Redesigning a minibinder for an Alteromonas phosphodiesterase domain protein

The target is a tRNA ligase phosphodiesterase domain-containing protein from Alteromonas.

Target sequence: MAYSCYLVKPEQIKRIASPVHCNHFMHHITVDFGIPNNSPLPSNPNNVQVIGVASDDKAQALVVSVDGKKERSNGQVFHITVSTADNVKPVYSNRLLESGYTPINPINIDVEPSFVNW

Starting binder: NSSSESDEQAEFEIMQVQHHLQVMDEYLEDLRRRGASREEIRELEREIEEMEEALRRMIEAYRRSRQ

Predicted structure:
Amino acid sequence: MAYSCYLVKPEQIKRIASPVHCNHFMHHITVDFGIPNNSPLPSNPNNVQVIGVASDDKAQALVVSVDGKKERSNGQVFHITVSTADNVKPVYSNRLLESGYTPINPINIDVEPSFVNW
Amino acid sequence: NSSSESDEQAEFEIMQVQHHLQVMDEYLEDLRRRGASREEIRELEREIEEMEEALRRMIEAYRRSRQ
Repeated sequence: MAYSCYLVKPEQIKRIASPVHCNHFMHHITVDFGIPNNSPLPSNPNNVQVIGVASDDKAQALVVSVDGKKERSNGQVFHITVSTADNVKPVYSNRLLESGYTPINPINIDVEPSFVNW
Repeated sequence: NSSSESDEQAEFEIMQVQHHLQVMDEYLEDLRRRGASREEIRELEREIEEMEEALRRMIEAYRRSRQ
């Protein structure tokens, strides 16, 4: 089984949002998971933008659009986990974003498609 | 500059395991939402625990190498 993502260099993200919690991430956007090992690599997107911010006492995340789409195939929003508090897993970002996010003027970022077999 | 390259390689490997664990956690949430069998859920939980232990050892080894 496999998953696909877009890799992100943290320095781009730090200019948009300074980490406020102790555990730092800022290195990927999950695209698909639980897919066949022979699945195609995601195509290079034309435009990846940070379009929103969310934070609470447990986690900090940025909402992303990929070529104008906010939702990945499973219906959850594309996002970058920036930071989490102690004992908080980055998967919590999905719970954080269910409560919504604050829109921002879109900021373009550079990404690299990646595919991982496990 | 082998020390700097070694640090970058170790940091990259830690990042890859962290990313892998995040995806495993998302898959576990998906299995629970779909009502997967207890056996399937327990197997994935065990795999996650093993990977978490491996990550802990990698981080400890990295920290010791920097002292």

Every structure and effect described here comes from computational prediction, and none has been measured.

What happens if the binder takes E to K at position 26 and E to N at position 29? Both glutamates lie on its first helix and touch target V91. E26 also meets target F33 and forms a salt bridge with target R72, while E29 pairs with target R95.

Prediction: A large loss, with no reliable placement of the binder. Removing two acids that face arginines, and making one position positive, probably turns attraction into repulsion.

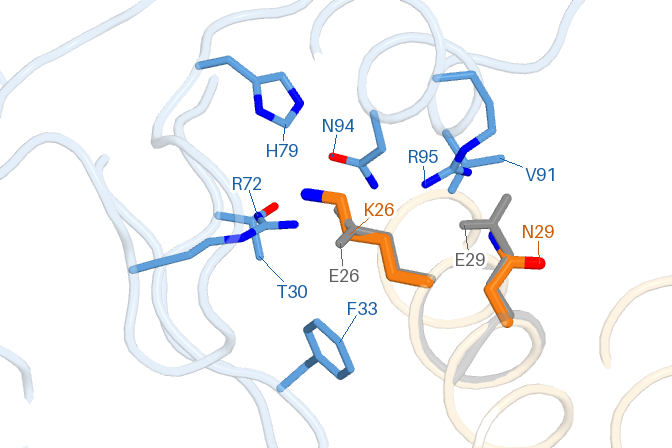
E to K at position 26 and E to N at position 29 are overlaid on the earlier pose near target R72 and R95, with old side chains gray, new ones orange and target residues blue. Here and below, any dashes link polar atoms that lie close in one sampled model; the text counts only contacts that most of the models share.

How does the binder respond to H to S at position 19 and V to L at position 23? On the same helix, H19 rests against target Y3, C5 and H28, and V23 against target Y3, F33 and W118.

Prediction: Predicted affinity is lower, and the binding geometry is uncertain. Serine may cover too little surface, or leucine may crowd the aromatic rings.

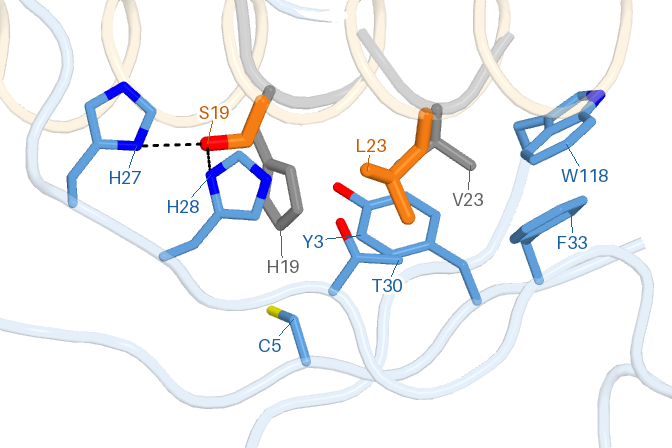
H to S at position 19 and V to L at position 23, with target Y3, H28 and F33.

What about H to N at position 20 and E to R at position 49? Binder H20 touches target Y3 and W118, while E49, on the second helix, has no consistent partner.

Prediction: The pair is predicted to be neutral, so the starting design remains the parent, the one each step builds on. Binder N20 hydrogen bonds to target Y3 but leaves W118. Hydrogen bonds gained elsewhere may offset packing lost by binder M15 and H19.

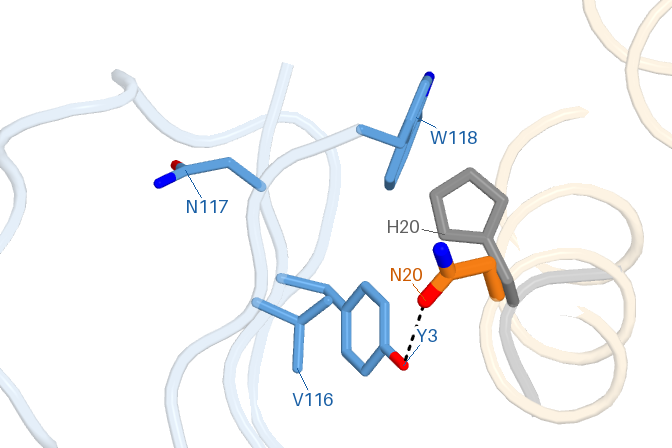
H to N at position 20, with target Y3 and W118.

What if V to L at position 23 comes with E to N at position 26? Binder V23 sits among target Y3, F33 and W118, and E26 pairs with target R72.

Prediction: Predicted affinity is much lower, and no dependable complex emerges. The drop exceeds that of the earlier leucine variant, which suggests a cost for losing the salt bridge.

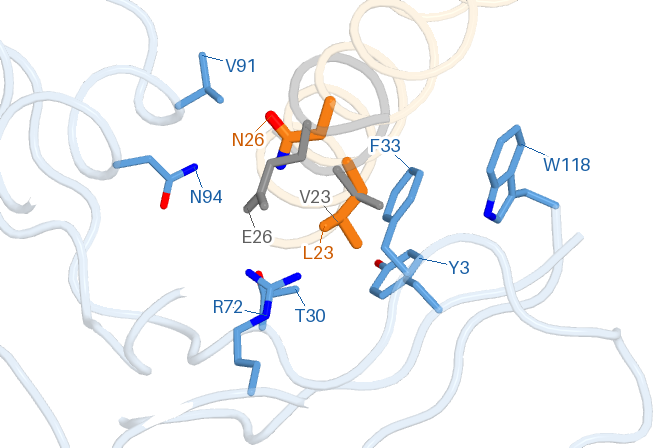
V to L at position 23 and E to N at position 26, with target F33, R72 and W118.

What follows from E to R at position 26 and D to L at position 30? Both binder acids lie against target F33, with E26 also reaching target R72.

Prediction: This is predicted to be strongly deleterious, and the new contacts cannot be trusted. An arginine facing target R72 plausibly repels it, though the leucine may contribute.

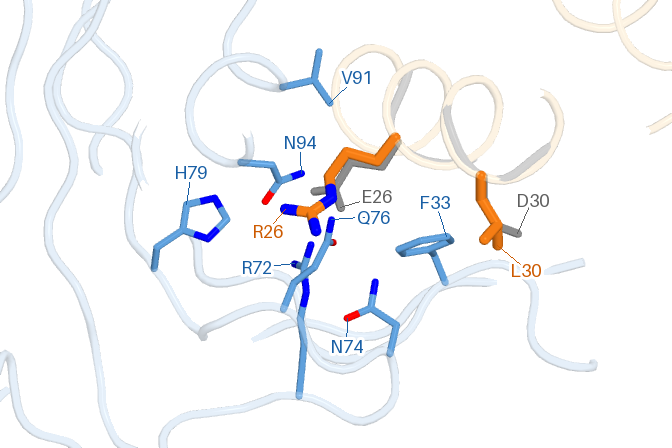
E to R at position 26 and D to L at position 30, overlaid on the earlier pose near target F33 and R72.

How do Q to N at position 18, Q to L at position 22 and R to S at position 33 fare together? Binder Q18 grazes target H27, Q22 hydrogen bonds to target H28 and touches P90, and binder R33 sits near the similarly charged target R95.

Prediction: A predicted loss, leaving the binder's position unresolved. Leucine cannot keep the hydrogen bond to target H28, which may outweigh any relief from charge repulsion.

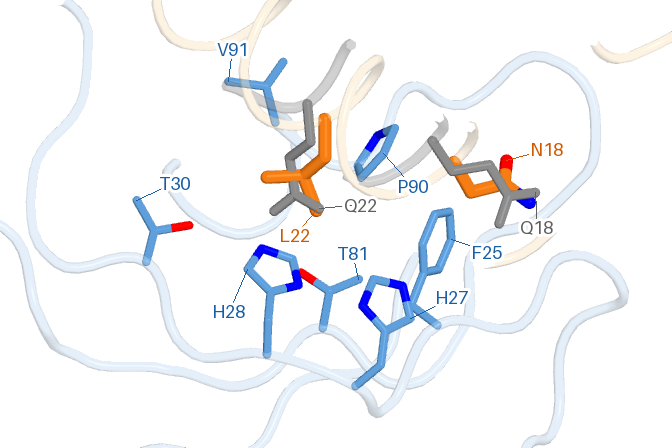
Q to L at position 22 and Q to N at position 18, with target H27, H28 and P90.

What is the effect of V to H at position 23 and D to N at position 25? Binder V23 faces the target's aromatic patch, while D25 touches target V91 and forms a salt bridge with target K89.

Prediction: Predicted affinity falls sharply, with no convincing bound arrangement. A polar ring among the aromatics and a missing charge beside the lysine are both plausible causes.

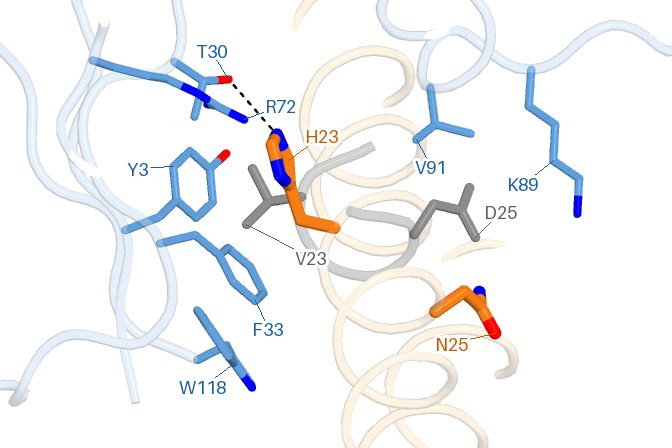
V to H at position 23 and D to N at position 25, with target Y3, F33 and K89.

What comes of Q to D at position 22 and Y to H at position 27? Binder Q22 contacts target H28 and P90, and Y27 lies across target M1, F33 and W118.

Prediction: Predicted affinity is higher, and this design becomes the parent. Binder D22 keeps its partners and adds a hydrogen bond to the backbone of target V91, while E26 gains one to target N94. Binder H27 retains target M1 and F33 but not W118. A short carboxylate suits a backbone amide and may explain the gain, although neither mutation is tested alone.

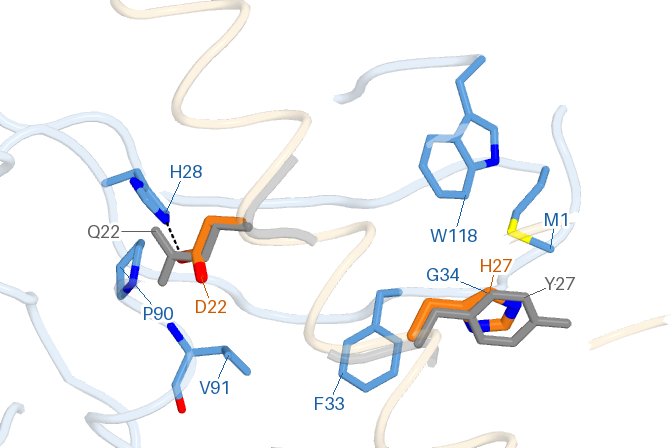
Q to D at position 22 and Y to H at position 27, with target M1, H28, F33 and V91.

Where do H to V at position 19 and E to H at position 26 lead? In this parent, H19 touches target Y3, C5, H27 and H28, and E26 meets target F33, R72, V91 and N94.

Prediction: Predicted affinity is essentially unchanged, and the parent stays. Binder V19 touches only target H27 and H28. Binder H26 fits against target T30, F33 and V91 and hydrogen bonds to R72 and N94, perhaps partly replacing the salt bridge.

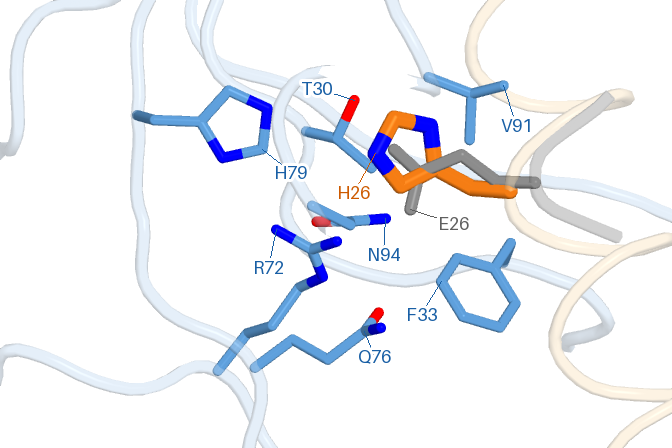
E to H at position 26, with target T30, R72 and N94.

What happens with E to R at position 26, E to Q at position 29 and E to K at position 52? These binder glutamates, the last on the second helix, pair with target R72, R95 and K89, respectively.

Prediction: The predicted loss is large, and the binder finds no clear seat. Positive side chains now likely confront a positive target surface.

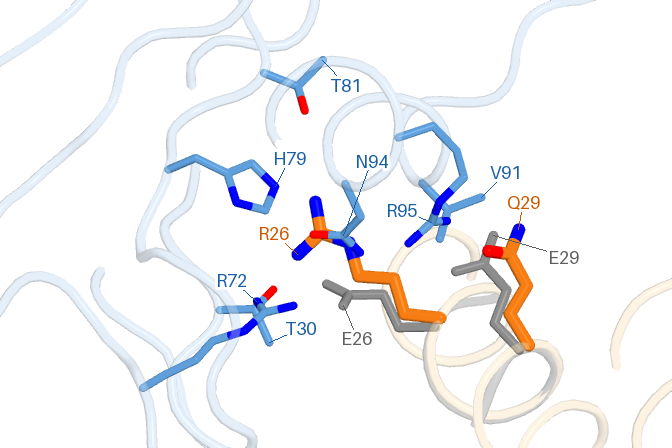
E to R at position 26 and E to Q at position 29, overlaid on the earlier pose near target R72 and R95.

And D to L at position 25 with E to K at position 52? Both binder acids form salt bridges with target K89, one from each helix.

Prediction: Predicted affinity is far lower, without a trustworthy structure. Target K89 is probably deprived of its acidic partners and left facing another lysine.

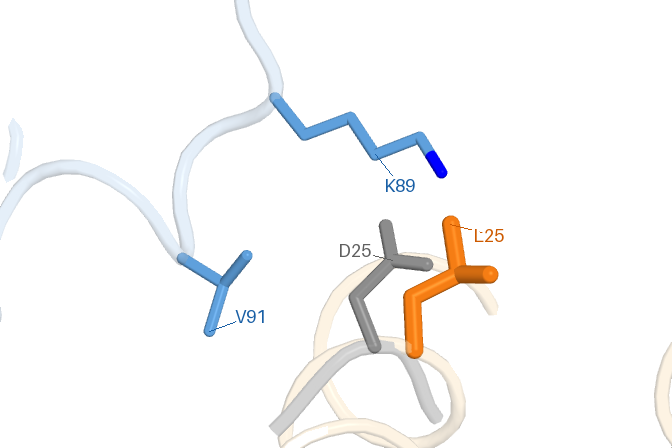
D to L at position 25, with target K89 and V91.

How does the parent take M to W at position 24 and E to L at position 26? Binder M24 leans on target W118, and E26 makes polar contacts with target R72 and N94.

Prediction: The step is predicted to be deleterious. Binder W24 still touches target W118, and L26 nestles against target T30, F33 and V91. The polar links at position 26 are gone, however, and packing alone seems not to replace them.

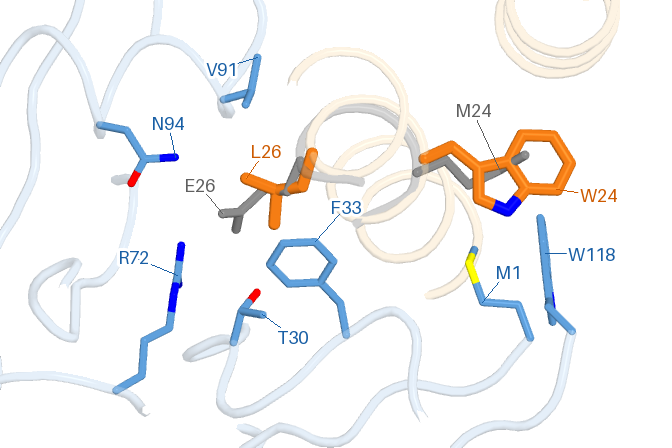
E to L at position 26 and M to W at position 24, with target F33, R72 and W118.

What about D to I at position 22 with E to H at position 26? Binder D22 hydrogen bonds to target H28 and the V91 backbone, while E26 engages target R72 and N94.

Prediction: Predicted affinity is lower, and the binder shifts. Its I22 meets target Y3, F33 and P90, while H26 touches only target F33. Since that histidine appeared in a neutral step, the lost aspartate bonds are the likelier cause.

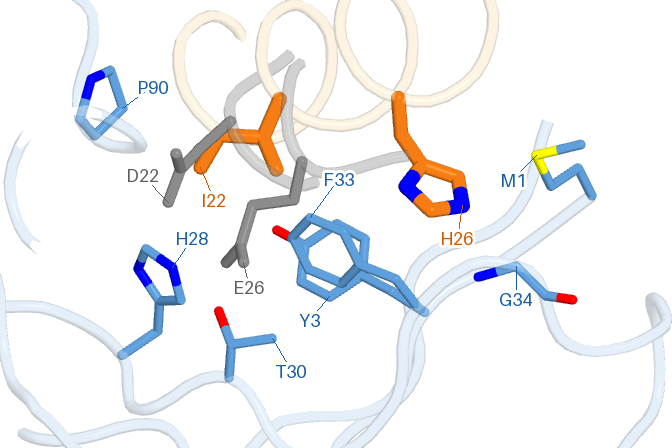
D to I at position 22 and E to H at position 26, with target Y3, F33 and P90.

What do E to H at position 29 and L to I at position 44 do? Binder E29 touches target V91 and pairs with R95, while second-helix L44 only brushes target W118.

Prediction: A large predicted loss, with the complex too uncertain to inspect. The missing charge opposite target R95 is a reasonable suspect, though isoleucine could also disturb the binder's own packing.

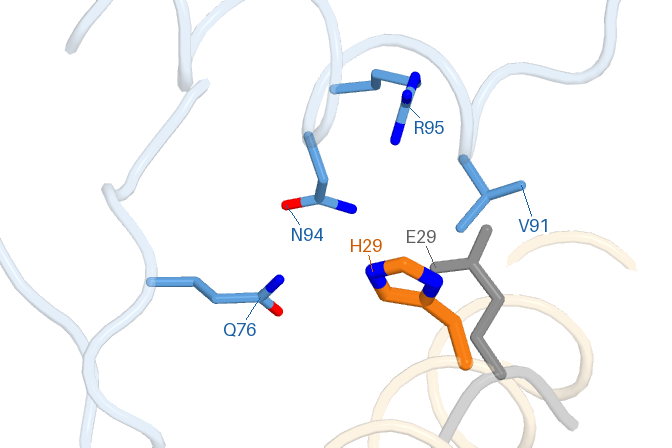
E to H at position 29, with target V91 and R95.

What if E to A at position 11 accompanies H to V at position 19? Binder E11, on the first helix, has no lasting target contact, and H19 touches target Y3, C5, H27 and H28.

Prediction: Predicted affinity is much higher, and both mutations enter the parent. Binder A11 makes no regular contact, V19 rests on target H27 and H28, and E26 gains a hydrogen bond to target T30. Valine may offer a benefit that the accompanying mutation at position 26 masked earlier, but the contacts do not explain a gain this large.

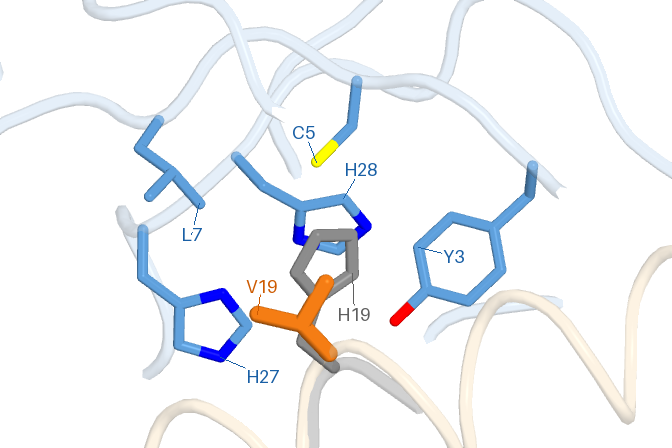
H to V at position 19, with target Y3, H27 and H28.

How about E to R at position 49 and I to V at position 59? Both sit on the binder's second helix without persistent target contacts.

Prediction: The mutations are predicted to be neutral and are not kept. Neither new side chain engages the target, which probably explains why even a charge reversal is tolerated.

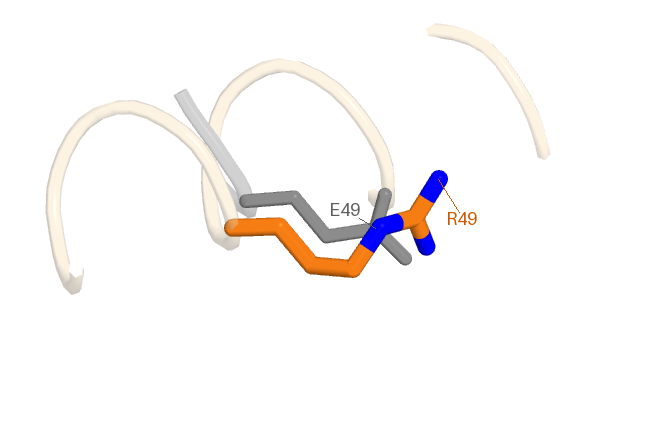
E to R at position 49, with no target residue near enough to draw.

What results from M to I at position 24 and R to N at position 33? Binder M24 touches target W118, and R33 lies near target R95.

Prediction: There is little predicted change, so the parent stands. Binder I24 reaches target Y3 and W118, while N33 has no stable partner. Isoleucine seems an adequate hydrophobic substitute, and removing the like charge brings no evident benefit.

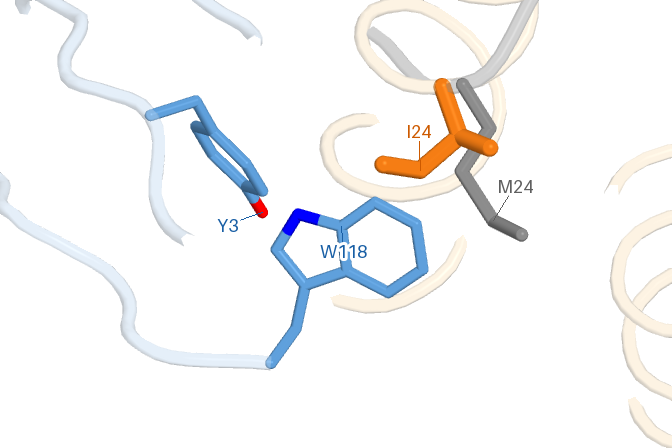
M to I at position 24, with target Y3 and W118.

How do D to I at position 22, E to F at position 29 and R to Y at position 33 play out? Binder D22 hydrogen bonds to target H28 and V91, E29 pairs with target R95, and binder R33 sits near that arginine.

Prediction: Together they are predicted to be highly deleterious. Binder I22 touches target F25, H28 and P90, F29 lies on target V91 and R95, and binder Y33 has no firm contact. The added hydrophobic surface apparently cannot repay the lost hydrogen bonds and salt bridge.

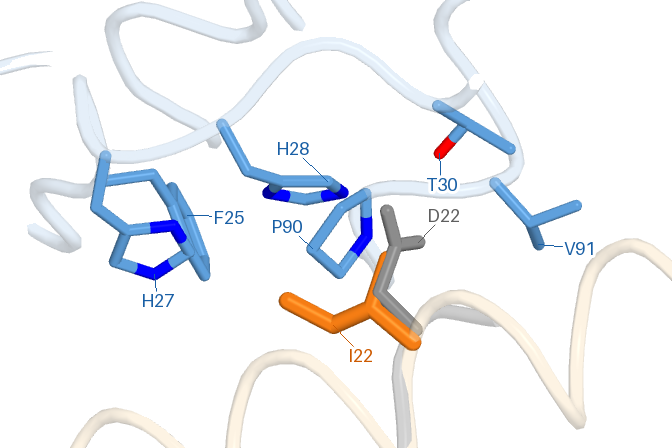
D to I at position 22, with target F25, H28 and P90.

What happens with Q to M at position 16, H to T at position 20 and I to V at position 59? Binder Q16 and I59 lack regular partners, while H20 hydrogen bonds to target Y3 and touches Y3 and W118.

Prediction: A predicted gain, and all three mutations are kept. On the first helix, M16 reaches target L7, and T20 preserves the histidine's contacts while adding a hydrogen bond from its backbone to target Y3. Binder D22 loses its bond to target V91. Binder V59 still has no partner and featured in a neutral step, so the benefit probably comes from M16, T20 or both.

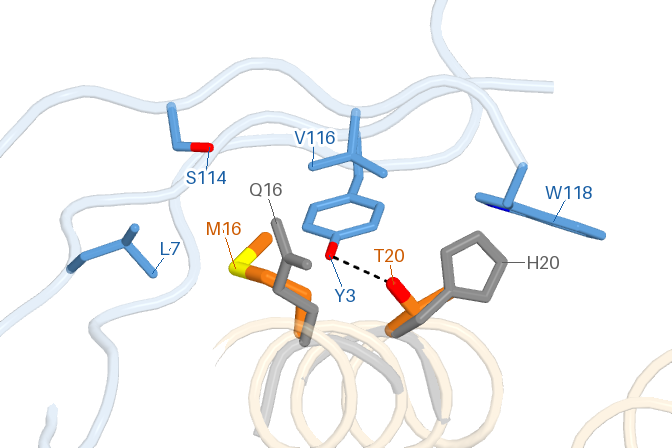
H to T at position 20 and Q to M at position 16, with target Y3, L7 and W118.

This design is the best overall, with a confidently modelled interface and much higher predicted affinity than the start. Its new residues are A11, M16, V19, T20, D22, H27 and V59.

Final binder: NSSSESDEQAAFEIMMVQVTLDVMDEHLEDLRRRGASREEIRELEREIEEMEEALRRMVEAYRRSRQ

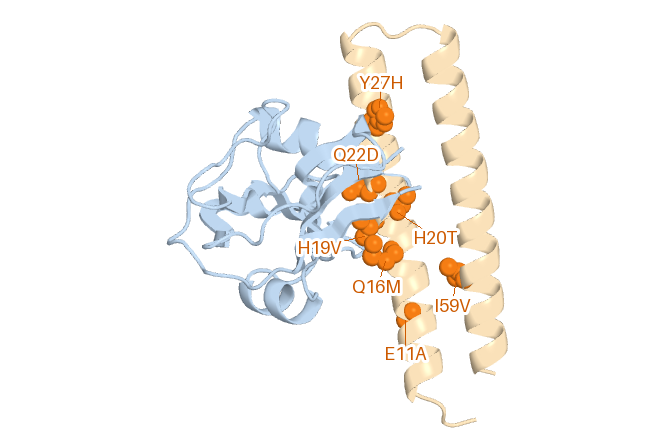
The whole final complex, with the target pale blue, the binder pale orange and side chains that differ from the start as orange spheres.

The predictions favor a binder whose first helix offers this target both acidic and hydrophobic surfaces. Binder E26 pairs with target R72 and hydrogen bonds to T30 and N94, binder D25 and E52 share target K89, and binder E29 meets target V91 and N94. Position 22 favors a polar side chain such as aspartate that can hydrogen bond to target H28.

For packing, the favored combination puts methionine at position 16 against target L7, valine at 19 against target Y3, H27 and H28, and threonine at 20 bonded to target Y3. It keeps a compact valine at 23 among the aromatics and a hydrophobic residue at 24 on target W118, with histidine at 27 against target M1 and F33.

The predictions argue against positive charges at binder positions 26 and 52, hydrophobic replacements at 22, 25, 26 and 29, and larger residues at 23, although these were all tried in combinations. Among steps that remove an interface acid, only one holds its predicted affinity, and there histidine at position 26 keeps polar contacts with target R72 and N94.